Target, cytidine deaminase: MEGSGQHPLPAVPPGQPQGDHLQLLLRRSREAKNCAYCPYSQFPVGAALLTAGGEIFSGCNVENACYSLGMCAERAAIQKAISEGHTSFRAMAIASDMGDHFITPCGACRQVMREFGTDWDVYLTKADGTYIVKRLEELLPLSFGPEDLKKV

Starting nanobody (both chains are numbered sequentially): EVQLVESGGGLVQAGGSLRLSCAASGFTSSNGLAGWYRQAPGKQRVVVASILGYVFTFYSNSVKGRFTISRDNAKNTVYLQMNSLKPEDTAVYYCAKSDSQIYSEPDLPFKYWGQGTQVTVSS

Co-folded model of the target and the binder:
Amino acid sequence: MEGSGQHPLPAVPPGQPQGDHLQLLLRRSREAKNCAYCPYSQFPVGAALLTAGGEIFSGCNVENACYSLGMCAERAAIQKAISEGHTSFRAMAIASDMGDHFITPCGACRQVMREFGTDWDVYLTKADGTYIVKRLEELLPLSFGPEDLKKV
Amino acid sequence: EVQLVESGGGLVQAGGSLRLSCAASGFTSSNGLAGWYRQAPGKQRVVVASILGYVFTFYSNSVKGRFTISRDNAKNTVYLQMNSLKPEDTAVYYCAKSDSQIYSEPDLPFKYWGQGTQVTVSS
Repeated sequence: MEGSGQHPLPAVPPGQPQGDHLQLLLRRSREAKNCAYCPYSQFPVGAALLTAGGEIFSGCNVENACYSLGMCAERAAIQKAISEGHTSFRAMAIASDMGDHFITPCGACRQVMREFGTDWDVYLTKADGTYIVKRLEELLPLSFGPEDLKKV
Repeated sequence: EVQLVESGGGLVQAGGSLRLSCAASGFTSSNGLAGWYRQAPGKQRVVVASILGYVFTFYSNSVKGRFTISRDNAKNTVYLQMNSLKPEDTAVYYCAKSDSQIYSEPDLPFKYWGQGTQVTVSS
């Protein structure tokens, strides 16, 4: 007398929120990771940035023997987009080889991202392809930004 | 205790507009996967729209360009703005949310559902 335990039936599986576009962003972050120059840490990171106009700019970390001159993936992606005239951002995906934690941007990168707003999405991934979604304001709460310099 | 409460349904003439609201309580995350479904009389419940975070949305072909899903995470509320309504949009509209904060392909099915709100579009 098995087989009648499906009522009430679950709803039709949900449509994925623009799955091809999100999967493209995630894939671009992983591809960028593979380009990293990280001989000192051996910890490659990639980032893919989605602009308000729908373009994707990717970046990877580039280390330097003078450690303070290193450039993180997140900042590289942002600088590339700015250099091409894009200043309004919607989302960023970040990829690493980390298997036990979702990769998160360092505090300095969070501050650079904050310069361009608090209300965009950050997709934090693990090597197995899983991810979590955070608003930038969740990653850097009570942050200092351009509006604070205007004293208004 | 997890609850989803829809509001904003009603009777409207063809070409009109309605805005549905889905107030959520008891969830640990306000920016997770959420969606709107509808069930017309004698038919199966089908997806209308869904949203992950603020940016990535999905719309069924029958509503694309006319309906807009959005959210206000501070109020833990998901909205469906329905414009240019047609009689075939007549249905009970249900809000749904996932209980997962971790996503992969394929996404998990929606676990939580509201009671529904009736939308009736007269010709």

All structures and binding outcomes here are computed predictions, not measurements.

## Variant 1

Q: Does D107N, in CDR3, make this nanobody stickier to the target?

A: No, it is predicted to be about equally sticky. Binder D107 only grazes target Q16 and P17, while N107 forms a hydrogen bond to Q16. That bond may do little more than replace one with water. The starting design remains the incumbent, the best so far and the base for the next variant.

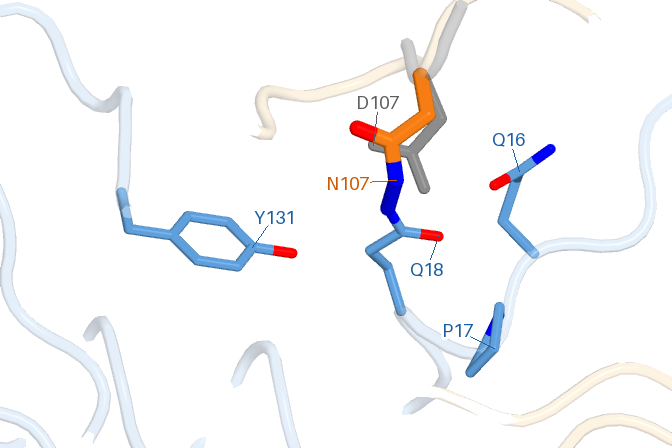
D107N is shown with the old side chain in gray, the new one in orange, and target Q16, P17, Q18 and Y131 in blue. In every panel, a dashed line is a polar contact in that particular model; a bond that most other predictions lack is treated as absent in the text.

## Variant 2

Q: Would N31V, in CDR1, be considered an affinity-maturing mutation?

A: No, predicted affinity stays flat. Binder N31 hydrogen-bonds to target E138, whereas valine rests against target V133 and R135. Elsewhere, binder E105 loses its hydrogen bond to target Q23. The nonpolar contact may offset the lost polar ones, and the mutation is not kept.

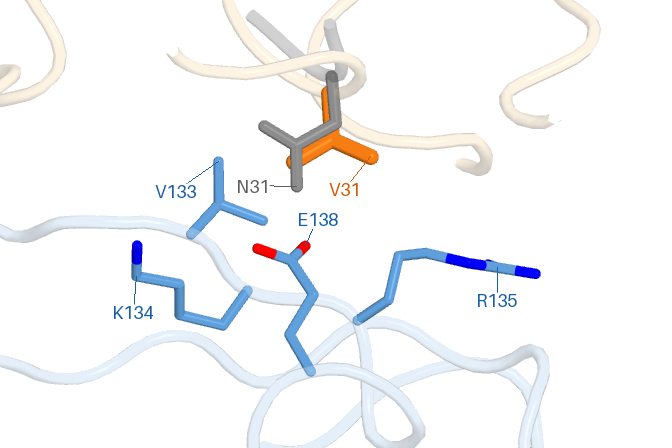
N31V is shown beside target V133, K134, R135 and E138.

## Variant 3

Q: F110W in CDR3: good idea or bad idea for binding?

A: Neither, really, as modelled binding holds steady. Binder F110 lies against target P14, while tryptophan only brushes target V12. The larger ring appears to be tolerated without finding a better seat, and the incumbent stays.

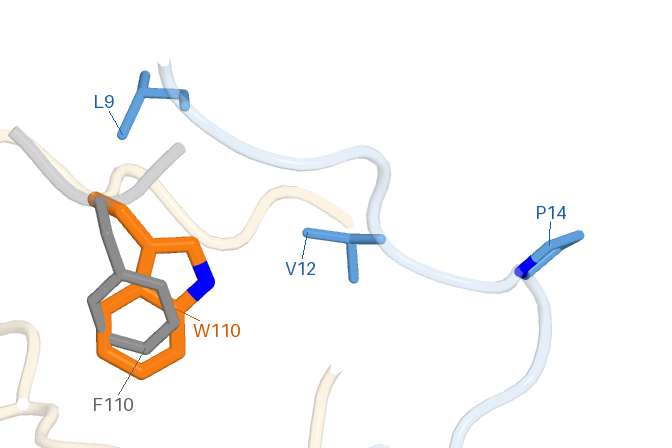
F110W is shown with target L9, V12 and P14.

## Variant 4

Q: Is G53Y, in CDR2, something I'd regret ordering?

A: Probably, since predicted binding gets far worse. Binder G53 makes slight contact with target D121 and V133, and the tyrosine variant cannot be placed reliably on the target. There may be no room for a ring, or the loop may need a backbone shape that glycine adopts easily. G53 is retained.

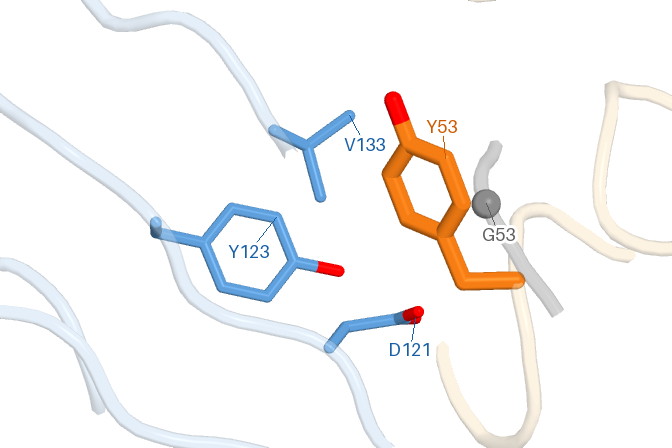
G53Y is shown near target D121, Y123 and V133.

## Variant 5

Q: Does Y54E, in CDR2, make the binder stickier?

A: No, it is predicted to be less sticky. Binder Y54 leans on target R135 and hydrogen-bonds through its backbone to target D121. Glutamate might seem a natural partner for the arginine, but the variant has no dependable bound structure. One plausible cause is repulsion from the acidic D121. The mutation is dropped.

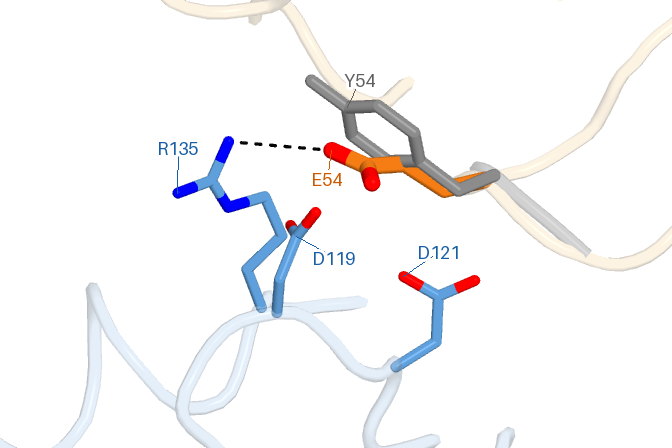
Y54E is shown with target D119, D121 and R135.

## Variant 6

Q: Would F56L, in CDR2, count as affinity maturation?

A: No, it erodes predicted affinity. Binder F56 sits in a largely hydrophobic pocket formed by target H21, L22 and L25 on a helix and L50 and Y123 on strands. The leucine variant's placement is uncertain, but the smaller, nonaromatic side chain probably fills this space less well. F56 stays.

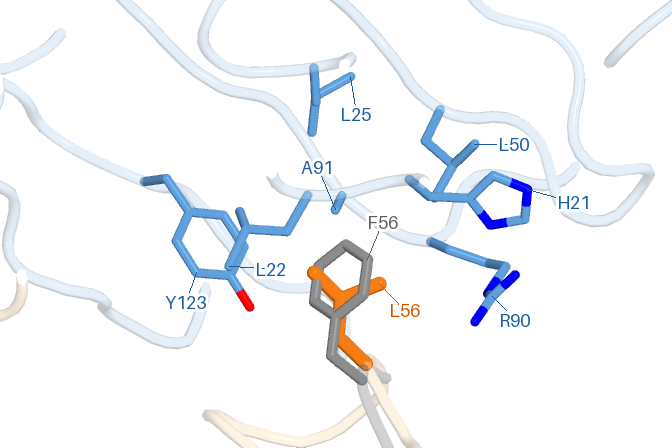
F56L is shown among target H21, L22, L25, L50 and Y123.

## Variant 7

Q: I102L together with F110A, both in CDR3: good idea or bad idea?

A: Bad idea by the prediction, as binding drops. Binder I102 contacts target F102 and I132, and binder F110 contacts target P14. The double mutant settles into no trustworthy arrangement. Altered branching at 102, loss of the ring at 110, or both could be responsible, and neither mutation is carried forward.

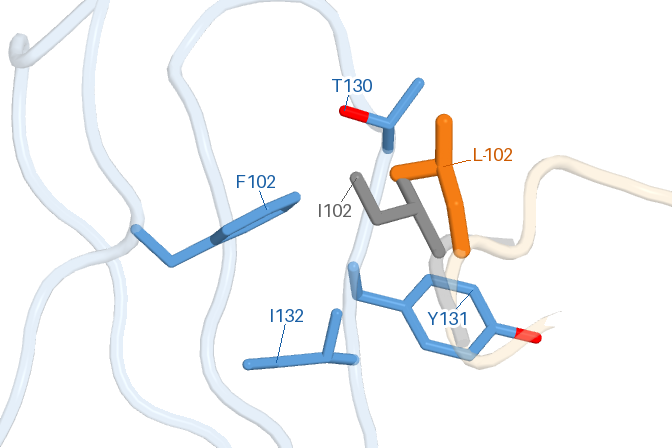
I102L is shown with target F102, T130, Y131 and I132.

## Variant 8

Q: Would I regret ordering Y54G, in CDR2?

A: Not really, because computed binding is about unchanged. Glycine gives up the tyrosine's contact with target R135 but preserves the backbone hydrogen bond to target D121. Meanwhile, binder N73 meets target R135 and binder Y103 meets target V133. The ring seems dispensable, which suggests that Y54E suffers from what glutamate introduces. The incumbent keeps Y54.

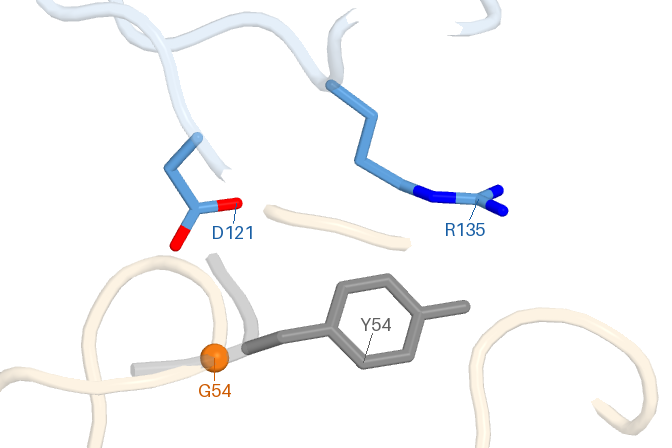
Y54G is shown beside target D121 and R135.

## Variant 9

Q: Does Q101W, in CDR3, make the nanobody stickier?

A: No, it comes out less sticky in the prediction. Binder Q101 only skims Y131 and I132 on a target strand, and with tryptophan no reliable complex emerges. The bulky ring may crowd that strand or disturb the neighboring CDR3 residues that bind it. The mutation is set aside.

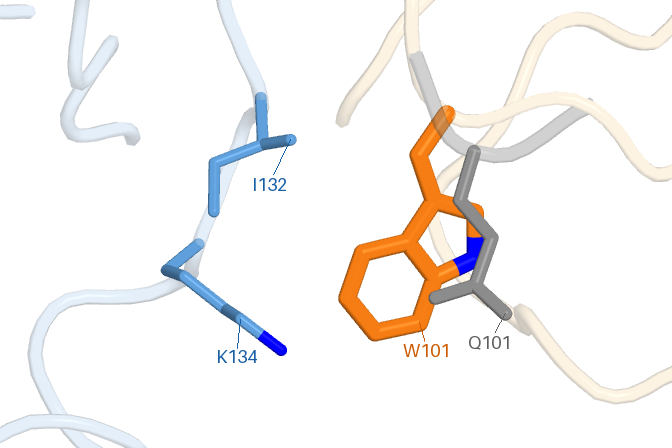
Q101W is shown near target I132 and K134.

## Variant 10

Q: Would Q101E, at the same position, be an affinity-maturing mutation?

A: Yes, it is predicted to mature affinity. Glutamate keeps the glutamine's light contact with target Y131 and I132 and also comes just within reach of target K134. Attraction to the lysine's positive charge is a reasonable explanation, although no salt bridge is seen. The gain comes despite losing the hydrogen bond between binder E105 and target Q23. This variant becomes the incumbent.

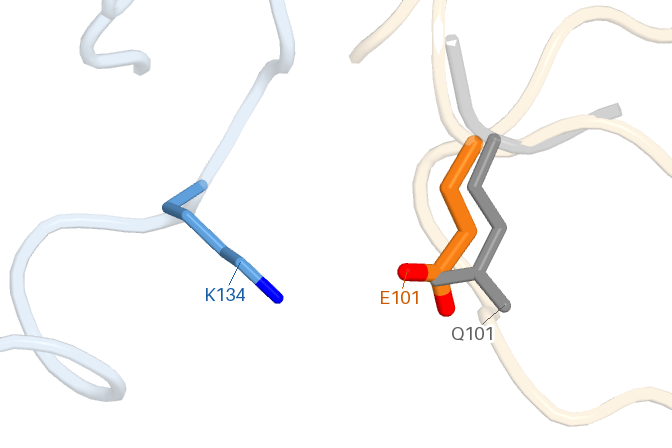
Q101E is shown with target K134.

## Variant 11

Q: F58N in CDR2: good or bad for binding?

A: Neither, as binding is expected to hold steady. In the incumbent, binder F58 rests on target Q16 and P17. Asparagine instead hydrogen-bonds to the backbone of Q16, and binder L52 gains a backbone hydrogen bond to target Y123. These polar contacts may compensate for the missing ring. F58 is retained.

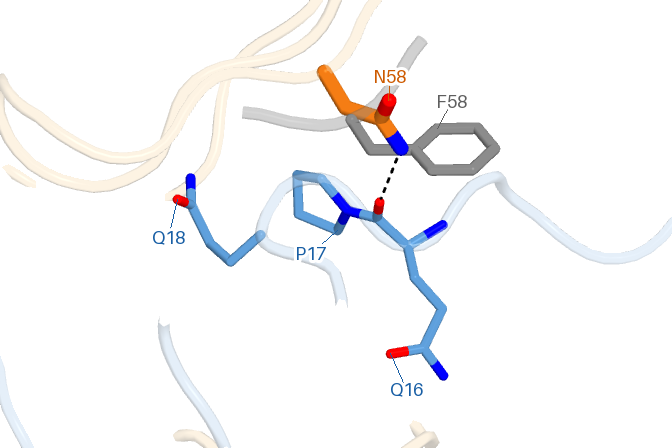
F58N is shown alongside target Q16, P17 and Q18.

## Variant 12

Q: Is F56V, in CDR2, an order I'd regret?

A: Probably, for modelled binding gets far worse. The incumbent's F56 nestles among target H21, L22, L50, A91 and Y123, while the valine variant finds no convincing position. Valine is shorter still than leucine, so both results fit a pocket that needs a large side chain to fill it. The incumbent is unchanged.

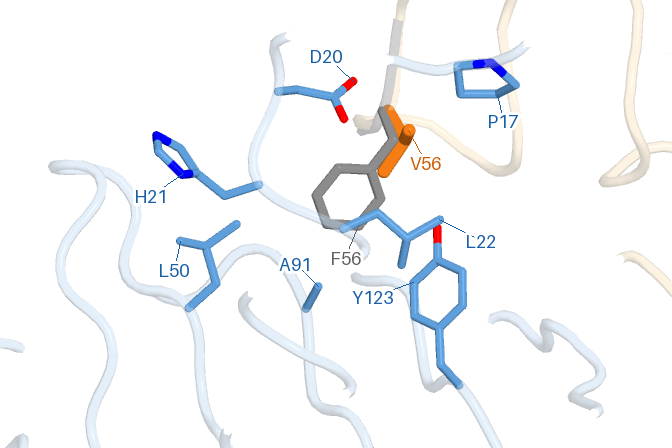
F56V is laid onto the earlier design's pose, with target H21, L22, L50, A91 and Y123 around it.

## Variant 13

Q: Does P109G, in CDR3, make the binder any stickier?

A: No, predicted stickiness is about the same. Binder P109 has only a glancing contact with target P14, and glycine has no consistent partner. Proline's ring apparently contributes little, so removing it costs little. The mutation is not kept.

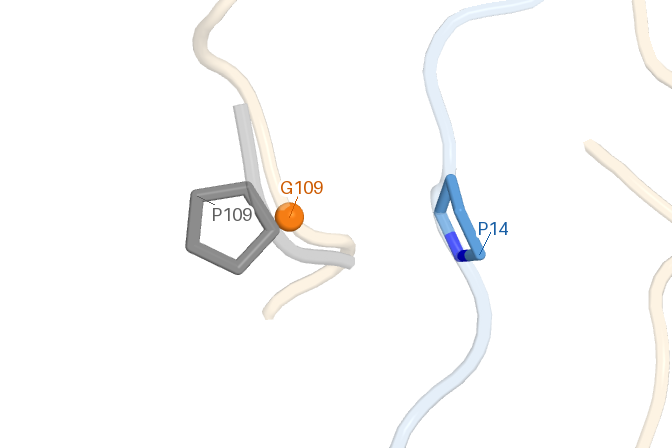
P109G is shown near target P14.

## Variant 14

Q: Would P106Y plus D107N, both in CDR3, be considered affinity-maturing?

A: Yes, the pair raises computed affinity. Binder P106 and D107 each graze target Q16, yet neither replacement stays in touch with the target. Binder L52 gains a backbone hydrogen bond to target Y123, but that also appears with F58N without a benefit, so the contacts do not readily explain the result. D107N alone is neutral in the starting design and P106Y is untested alone, so credit stays with the pair. Both join Q101E in the incumbent.

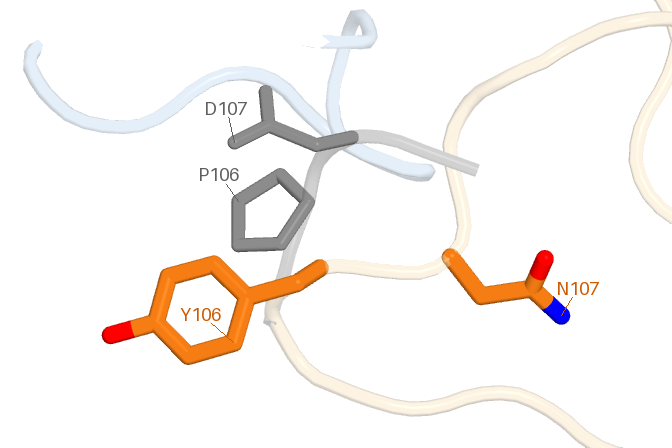
P106Y and D107N are shown with the old binder laid onto the new pose and no target residue close enough to draw.

## Variant 15

Q: K111D in CDR3: good idea or bad idea for binding?

A: Neither, really, with predicted binding holding level. Neither lysine nor aspartate makes lasting contact with the target, which probably explains why reversing the charge matters so little. K111 stays.

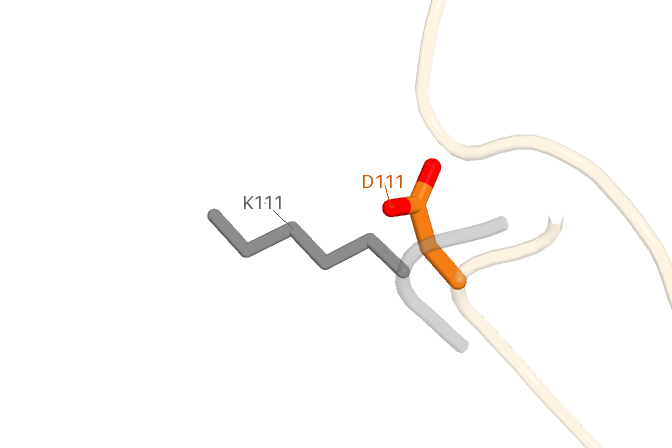
K111D is shown with no target residue near enough to draw.

## Variant 16

Q: Is P109Y, in CDR3, something I'd regret ordering?

A: No, it improves predicted binding. The incumbent's P109 has no stable contact with the target, whereas tyrosine lies along target P8, L9 and P10. Aromatic rings pair well with proline and leucine, which may account for the gain.

The binding pose also shifts. Binder Y37 now contacts target P10 and hydrogen-bonds to its backbone. Binder N31 trades its packing against target V133 and its hydrogen bond to E138 for contact with R135, and binder F58 leaves target Q16. Some of the benefit may come from this rearrangement. P109Y is kept.

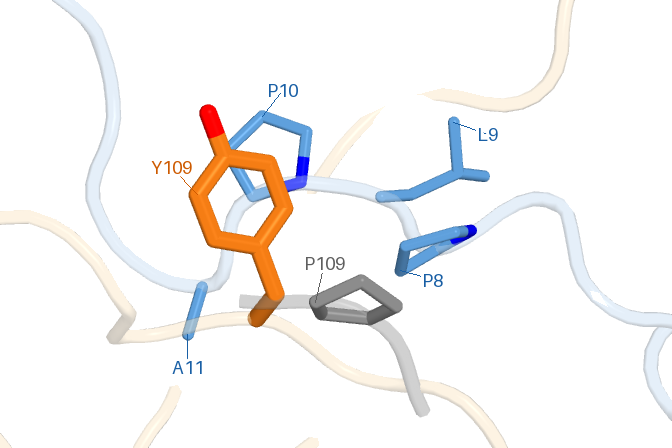
P109Y is shown with target P8, L9, P10 and A11.

## The overall best design

The last incumbent carries Q101E, P106Y, D107N and P109Y. It is predicted to bind far better than the starting nanobody, and its interface is modelled with confidence.

Final sequence: EVQLVESGGGLVQAGGSLRLSCAASGFTSSNGLAGWYRQAPGKQRVVVASILGYVFTFYSNSVKGRFTISRDNAKNTVYLQMNSLKPEDTAVYYCAKSDSEIYSEYNLYFKYWGQGTQVTVSS

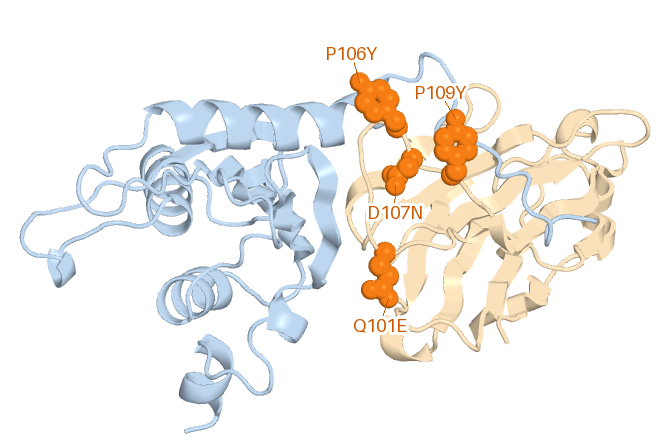
The whole final complex is shown with the target in pale blue, the binder in pale orange, and the side chains from Q101E, P106Y, D107N and P109Y as orange spheres.

## What this target wants from a binder

The predictions favor a large aromatic anchor at binder position 56, where phenylalanine fills the pocket of target H21, L22, L25, L50 and Y123. Nearby, the backbone of binder L52 hydrogen-bonds to target Y123, and those of Y54 and V55 to target D121. Glycine is favored over tyrosine at binder position 53, while either serves at 54.

Along the target strand from T130 to R135, the favored design has hydrophobic contacts from binder I102 and Y103, with Y103 paired backbone to backbone with target Y131. Glutamate is preferred at binder position 101, near target K134.

The target's proline-rich N-terminal loop favors tyrosine at binder position 109. On either side, binder L108 and F110 form backbone hydrogen bonds with target A11 and L9, respectively, and the nanobody's framework residues Y37, V47 and W113 also meet this loop. Binder Y106 and N107 are favored together, for reasons that remain unclear.

The predictions argue against shrinking binder F56 to leucine or valine, putting bulky rings at 53 or 101, placing glutamate at 54, and combining I102L with F110A. An extra hydrogen bond alone, as with D107N, is no assurance of better predicted binding.